# Side-chain replacements in a nanobody against ribosomal protein bS18

This nanobody covers a helical stretch and nearby loops of small ribosomal subunit protein bS18, a surface that mixes aromatic and aliphatic side chains with positive charges. Structures and outcomes alike are computed, with nothing measured in a lab.

Target: MAAKPFFRRRKTDPFEGENAPKIDYKDTRLLQRYISERGKIVPSRITAVGAKNQRALAKAIKRARFLALLPYAVK

Starting nanobody: QVQLQESGGGLVQAGGSLRLSCAASAASIRNYNMGWYRQAPGKERAAAAAAFPDGGTYAADSVKGRFTISRDNAKNTVYLQMNSLKPEDTAVYYCAAEHVRSPGLIYWGQGTQVTVSS

In silico complex, binder last:
Amino acid sequence: MAAKPFFRRRKTDPFEGENAPKIDYKDTRLLQRYISERGKIVPSRITAVGAKNQRALAKAIKRARFLALLPYAVK
Amino acid sequence: QVQLQESGGGLVQAGGSLRLSCAASAASIRNYNMGWYRQAPGKERAAAAAAFPDGGTYAADSVKGRFTISRDNAKNTVYLQMNSLKPEDTAVYYCAAEHVRSPGLIYWGQGTQVTVSS
């Protein structure tokens, strides 16, 4: 069962700051945290990911899907 | 939309090299994720290498250091240089293209056979 989306708790970009994780298309466990149960990329207003990092995240997810490392969105 | 034509496959002895080409037409590859997939007998098709529009590349662990993908946007062509070939590299190699703004819509070439004899 997928967890309920209470992403509105975050106030700062998780990819900014000291020791922030890198956005890497091969790191599918990280990427999956930002993909909903229907396979849509979670909006930045919910995750607090900044605009630059949101674009990098979307690019990484698309690459992982092209390589068959992640499934595509439903529909 | 984009049409892909592979060439350069054939029979080669272990340790040898081949260069595959994928000529694209009907659309520019500039904004496509381009890749080489391969399918060995009895196995699922798997990505071997990819070249992204920003110049980044991917190579599967099984071919790292031996296979090099490159793209030439002016010639609308993608290449796969395969060195130090092993019998395990025997497969049909397919060129694949996905426009970055149309995820999930993958265009495939017809495939080219690569056979590596021991």
């Amino acid at each position: 069962m997928a967890a309920k989306p209470f992403f509105r708790r975050r106030k700062t970009d998780p990819f900014e700051g000291e020791n922030a994780p890198k956005i890497d298309y091969k790191d599918t466990r990280l990427l999956q945290r930002y993909i909903s149960e229907r396979g849509k990329i979670v909006p930045s207003r919910i995750t607090a990911v900044g605009a630059k990092n949101q674009r990098a995240l979307a690019k990484a997810i698309k690459r992982a899907r092209f390589l068959a490392l992640l499934p595509y969105a439903v529909k | 939309q984009v049409q892909l034509q592979e060439s350069g496959g054939g029979l080669v002895q272990a340790g040898g090299s081949l260069r595959l080409s994928c000529a694209a037409s009907a659309a520019s590859i500039r904004n496509y994720n381009m890749g080489w997939y391969r399918q060995a007998p009895g196995k699922e098709r798997a990505a071997a290498a990819a070249a992204f529009p920003d110049g980044g590349t991917y190579a599967a662990d099984s071919v790292k250091g031996r296979f090099t993908i490159s793209r030439d946007n002016a010639k609308n062509t993608v290449y796969l240089q395969m060195n130090s070939l092993k019998p395990e590299d025997t497969a049909v190699y397919y060129c694949a293209a996905e426009h970055v703004r149309s995820p999930g819509l993958i265009y495939w070439g017809q495939g080219t056979q690569v056979t590596v004899s021991s």

Numbering is sequential along each chain and follows no antibody scheme. At the start, binder Asn33, Ala96 and Glu98 gather around target Phe66, while binder Phe52 lies against target Tyr25 and Arg63. Each candidate is compared with the working design, the best one so far.

## F52R/V100M

The F52R/V100M candidate ranks far worse than the starting design. In CDR2, Phe52 rests on target Tyr25 and Arg63, whereas Val100 in CDR3 only grazes target Lys62. The variant has no reliable binding pose, so its contacts are unknown. An arginine beside target Arg63 could be repelled, although the methionine may share the blame.

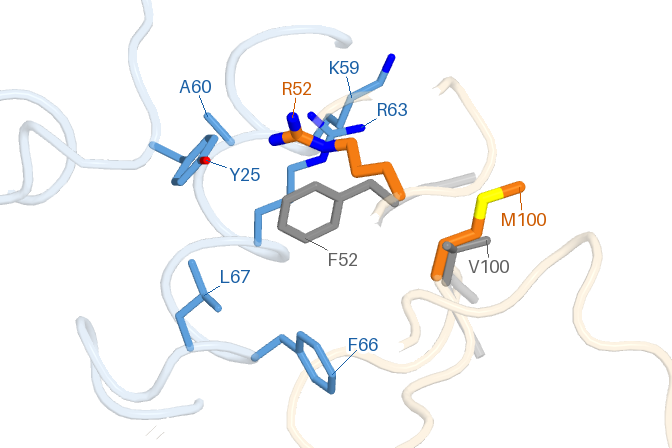
F52R/V100M is overlaid on the earlier pose near target Tyr25, Arg63 and Phe66, with old side chains gray, new ones orange and target residues blue. Dashes in these pictures mark polar contacts in a single prediction; the text counts only contacts that most of the models share.

## F52Y/V100Y

Pairing F52Y with V100Y is predicted to diminish binding sharply. Tyrosine adds just a hydroxyl to the ring facing target Tyr25 and Arg63, but considerable bulk at binder position 100. With no dependable pose, a poorly accommodated hydroxyl cannot be told apart from a disturbed CDR3.

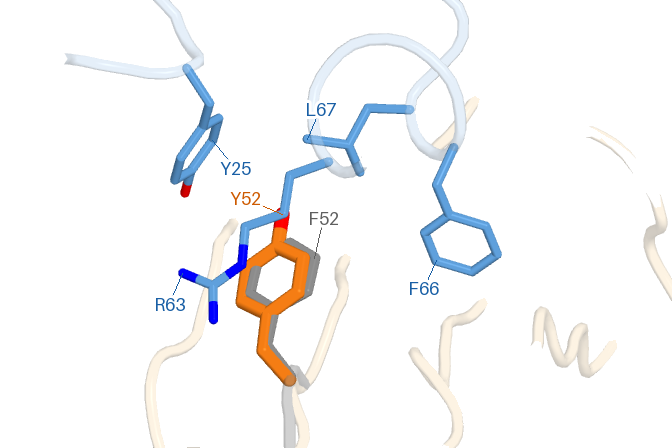
F52Y is superimposed on the earlier pose beside target Tyr25, Arg63, Phe66 and Leu67.

## A96L

A96L is predicted to be beneficial and enters the working design. Both the old alanine and the new leucine, at the base of CDR3, sit against target Phe66. The partner is unchanged, so the gain probably comes from a larger hydrophobic side chain covering the ring more fully.

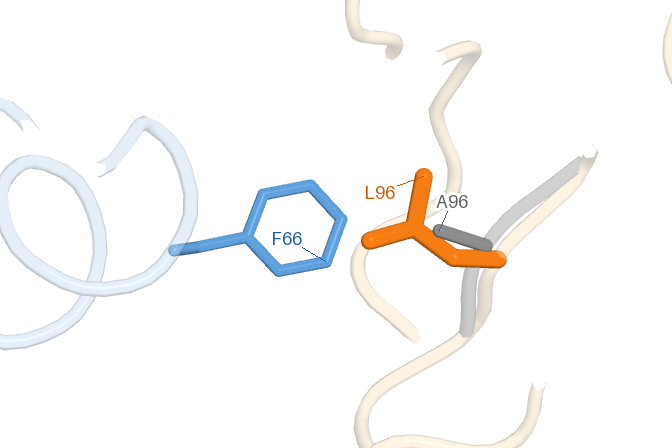
A96L is shown with target Phe66.

## A97L

One position along, A97L ranks worse and is dropped. Ala97 brushes target Phe66, while the leucine makes no lasting target contact. Neighbouring side chains in a strand point in opposite directions, so the added bulk may press into the nanobody itself.

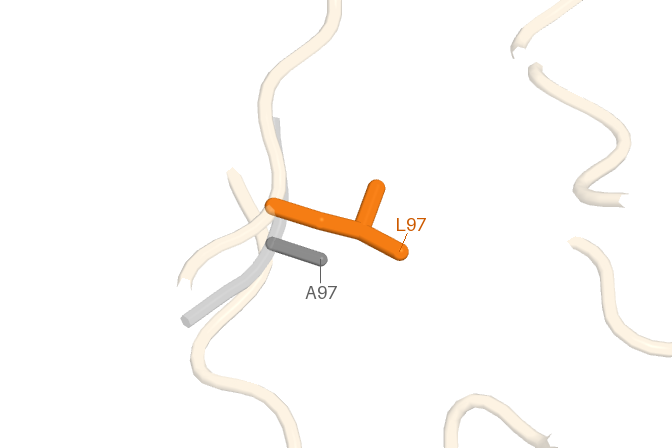
A97L appears with no target residue close enough to draw.

## L96F

With L96F, the nanobody is predicted to bind far more weakly. Leu96 nestles against target Phe66, but the phenylalanine variant cannot be placed with confidence. Together with the alanine result, this suggests a space that leucine fills and a rigid aromatic ring overfills.

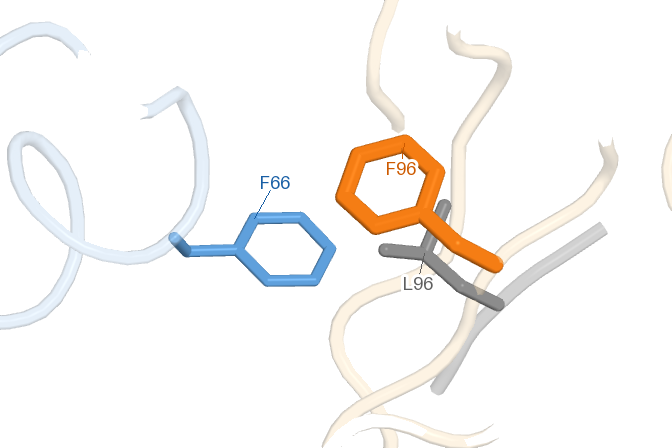
L96F is shown next to target Phe66.

## N33K/G104Q

N33K/G104Q is predicted to be very harmful. Asn33 in CDR1 contacts target Phe66, and Gly104 in CDR3 lightly touches target Tyr72. No trustworthy pose remains afterwards. Lysine brings positive charge toward an already basic helix, and glutamine could restrict the loop, but neither effect is isolated.

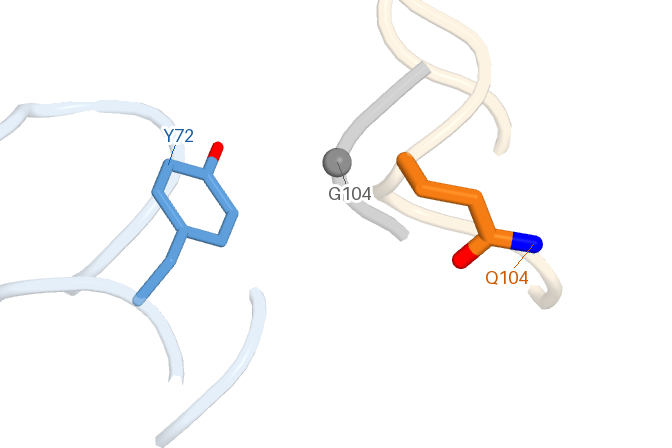
G104Q is laid onto the earlier pose near target Tyr72.

## F52Q

On its own, F52Q ranks far worse. The ring that meets target Tyr25 and Arg63 gives way to a flexible polar amide, and the complex no longer has a convincing arrangement. This single replacement points to the importance of a broad packing surface at binder position 52.

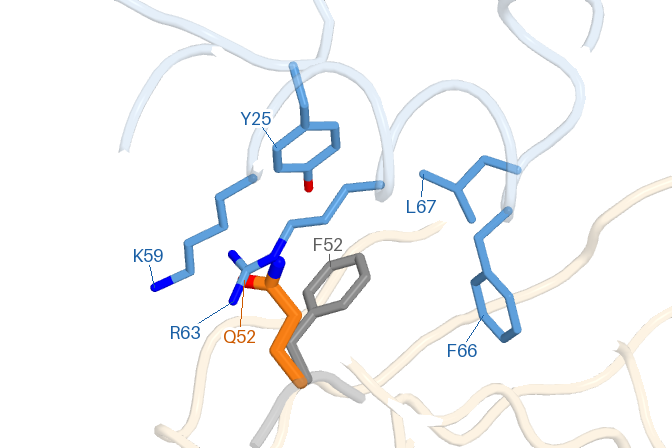
F52Q is overlaid on the earlier pose among target Tyr25, Arg63, Phe66 and Leu67.

## F52H/G104S

The prediction for F52H/G104S is strongly deleterious, with no reliable pose to inspect. Histidine is aromatic, but smaller and more polar than phenylalanine, and may cover target Tyr25 and Arg63 poorly. Losing the glycine near target Tyr72 could also contribute.

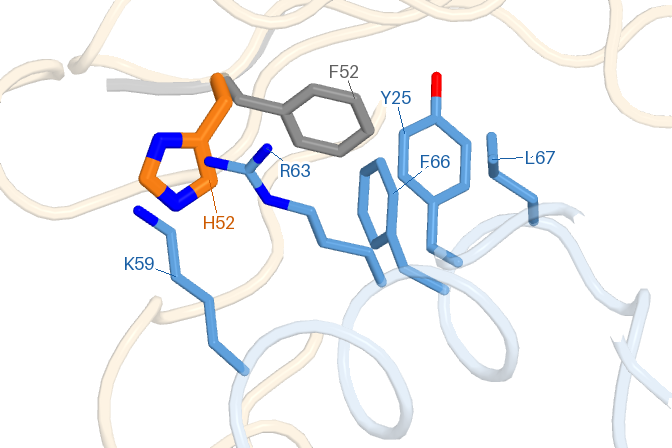
F52H is placed on the earlier pose with target Tyr25, Arg63, Phe66 and Leu67.

## F52Y/V100S

Combining F52Y and V100S ranks far worse, so the working design still carries only A96L. The contacts with target Tyr25, Arg63 and Lys62 cannot be followed into this uncertain complex. Tyr52 now fares badly with both a large and a small residue at position 100. That casts suspicion on its hydroxyl, though both candidates also lose Val100.

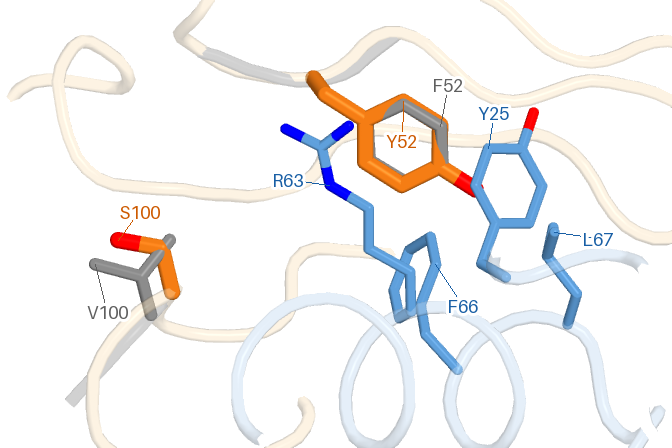
F52Y/V100S is superimposed on the earlier pose near target Tyr25, Arg63, Phe66 and Leu67.

## I29L/F52W

I29L/F52W is predicted to boost binding, and both replacements are carried forward. Binder residue 29 makes no persistent target contact in either form. Trp52 keeps the packing against target Tyr25 and Arg63, extends it to Phe66 and Leu67, and forms a hydrogen bond to Tyr25.

The larger indole, with its NH donor, seems well suited to spanning the target's loop and helix. The gain comes despite the loss of a salt bridge between binder Asp54 and target Lys59.

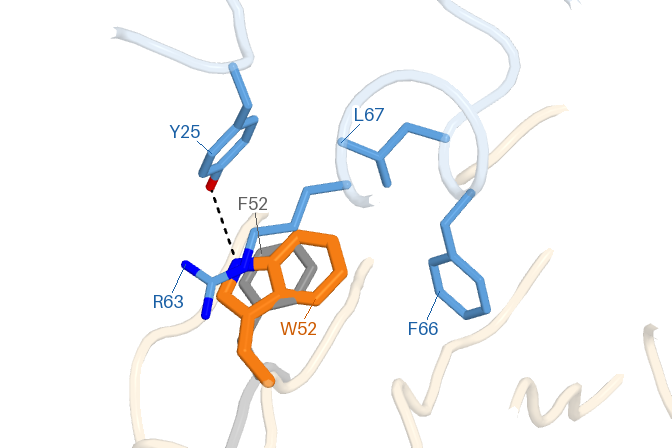
F52W is shown among target Tyr25, Arg63, Phe66 and Leu67.

## W52F

The reversal W52F is predicted to bind more weakly. Phenylalanine retains target Tyr25 and Arg63 as packing partners but gives up the hydrogen bond and the reach to Phe66 and Leu67. Binder Asp54 regains its bridge to target Lys59, which does not compensate. Because Leu29 stays in place, this comparison isolates the benefit of tryptophan, which is kept.

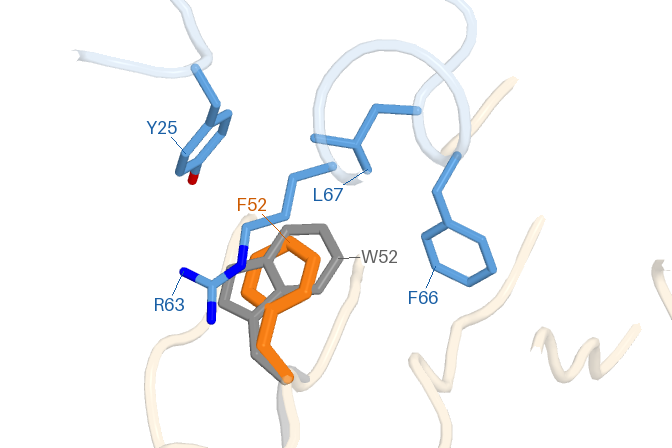
W52F appears beside target Tyr25, Arg63, Phe66 and Leu67.

## S102G/G104A

S102G/G104A ranks better and becomes the working design. Ser102 has no stable target contact, whereas Gly102 makes a backbone hydrogen bond to target Lys62. Binder residue 104 shifts its glancing contact from target Tyr72 to Lys62.

Binder Glu98 also trades its hydrogen bond with target Tyr72 for packing and a salt bridge with Lys62, and binder Lys64 no longer sits close to the like charge of target Lys26. Glycine's flexibility may let CDR3 settle around target Lys62, although the two replacements are not tested separately.

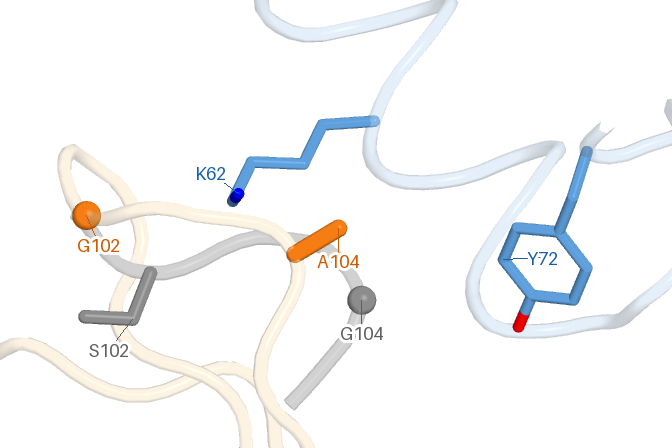
S102G/G104A is shown with target Lys62 and Tyr72.

## N33E

N33E is predicted to be harmful and is set aside. Glutamate lies against target Phe66 just as asparagine does, so the contacts do not explain the loss. Despite the basic target residues nearby, the added negative charge gains no salt bridge.

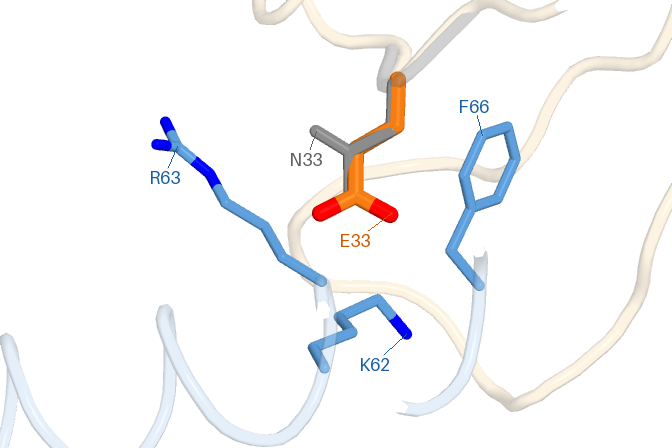
N33E is drawn near target Lys62, Arg63 and Phe66.

## M34F/E98Q

Much weaker binding is predicted for M34F/E98Q. Met34 only skims target Phe66, while Glu98 touches both Phe66 and Lys62 and pairs with the lysine's charge. The variant yields no credible pose. Neutral glutamine cannot keep that salt bridge, but phenylalanine at the usually inward-facing position 34 could also disturb the nanobody's core.

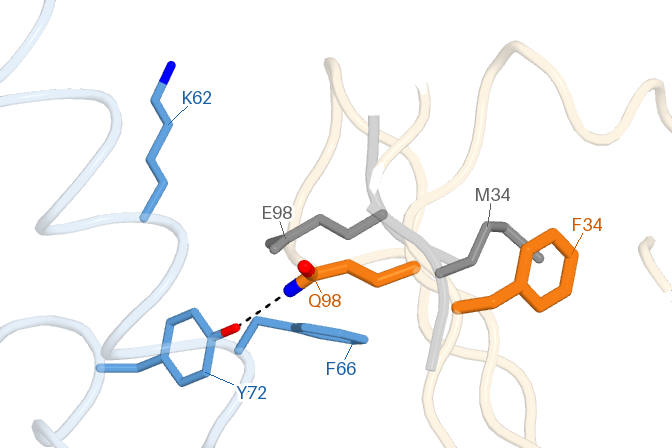
M34F/E98Q is shown alongside target Lys62, Phe66 and Tyr72.

## W52D/G102D

The W52D/G102D candidate ranks far worse and cannot be positioned reliably. It removes both the indole spanning target Tyr25, Arg63, Phe66 and Leu67 and the glycine bonded to target Lys62. Charge complementary to the target apparently cannot substitute for that packing and loop shape.

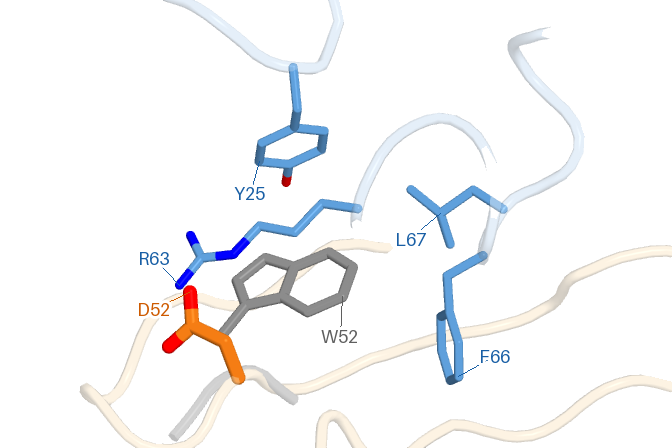
W52D is overlaid on the earlier pose near target Tyr25, Arg63, Phe66 and Leu67.

## G102H

G102H is predicted to diminish binding greatly and is not kept. The backbone hydrogen bond to target Lys62 disappears, and histidine finds no consistent partner. Binder Glu98 loses its packing and salt bridge with that lysine, and Trp52 loses its hydrogen bond to target Tyr25, although binder Asp54 again pairs with target Lys59. These scattered losses suggest that Gly102 permits a loop shape on which other contacts depend.

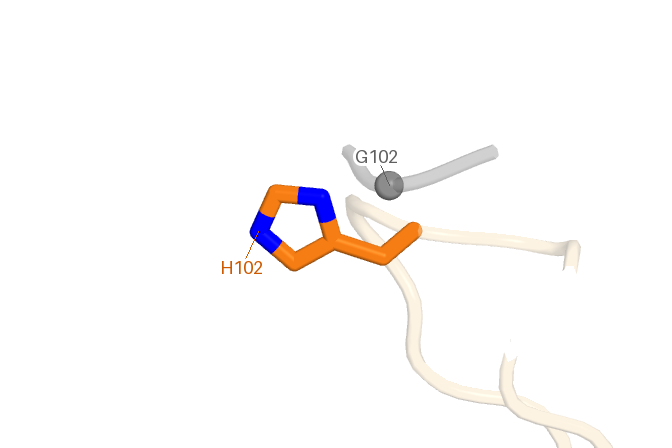
G102H is shown with no target residue near enough to draw.

## What this target wants from a binder

The best design overall is I29L/F52W/A96L/S102G/G104A, which ranks far better than the start and has a confidently predicted interface.

Final nanobody: QVQLQESGGGLVQAGGSLRLSCAASAASLRNYNMGWYRQAPGKERAAAAAAWPDGGTYAADSVKGRFTISRDNAKNTVYLQMNSLKPEDTAVYYCLAEHVRGPALIYWGQGTQVTVSS

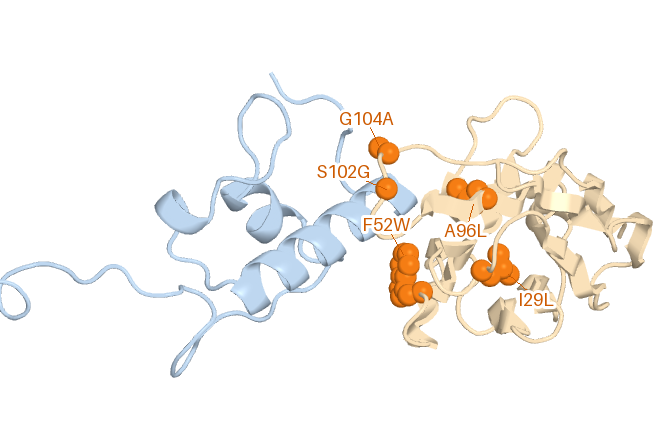
The final complex shows the target in pale blue and the binder in pale orange, with side chains that differ from the start as orange spheres.

The predictions favor close packing around target Phe66, with tryptophan at binder position 52 and leucine at 96. Binder Asn33, Ala50 and Glu98 complete that surround, and Tyr37 hydrogen-bonds to the backbone of Phe66. Alongside, binder Ala47 meets target Leu67, and Tyr58 covers target Tyr25, Lys26 and Leu67.

They also favor precisely placed acids: binder Asp54 against target Arg63, and Glu98 against target Lys62, which the backbone of binder Gly102 also holds.

Single replacements argue against glutamine at binder position 52, phenylalanine at 96, leucine at 97, glutamate at 33 and histidine at 102. Arginine, aspartate, histidine or tyrosine at 52, and loss of the charge at 98, also look unfavorable, though that evidence comes only from paired replacements.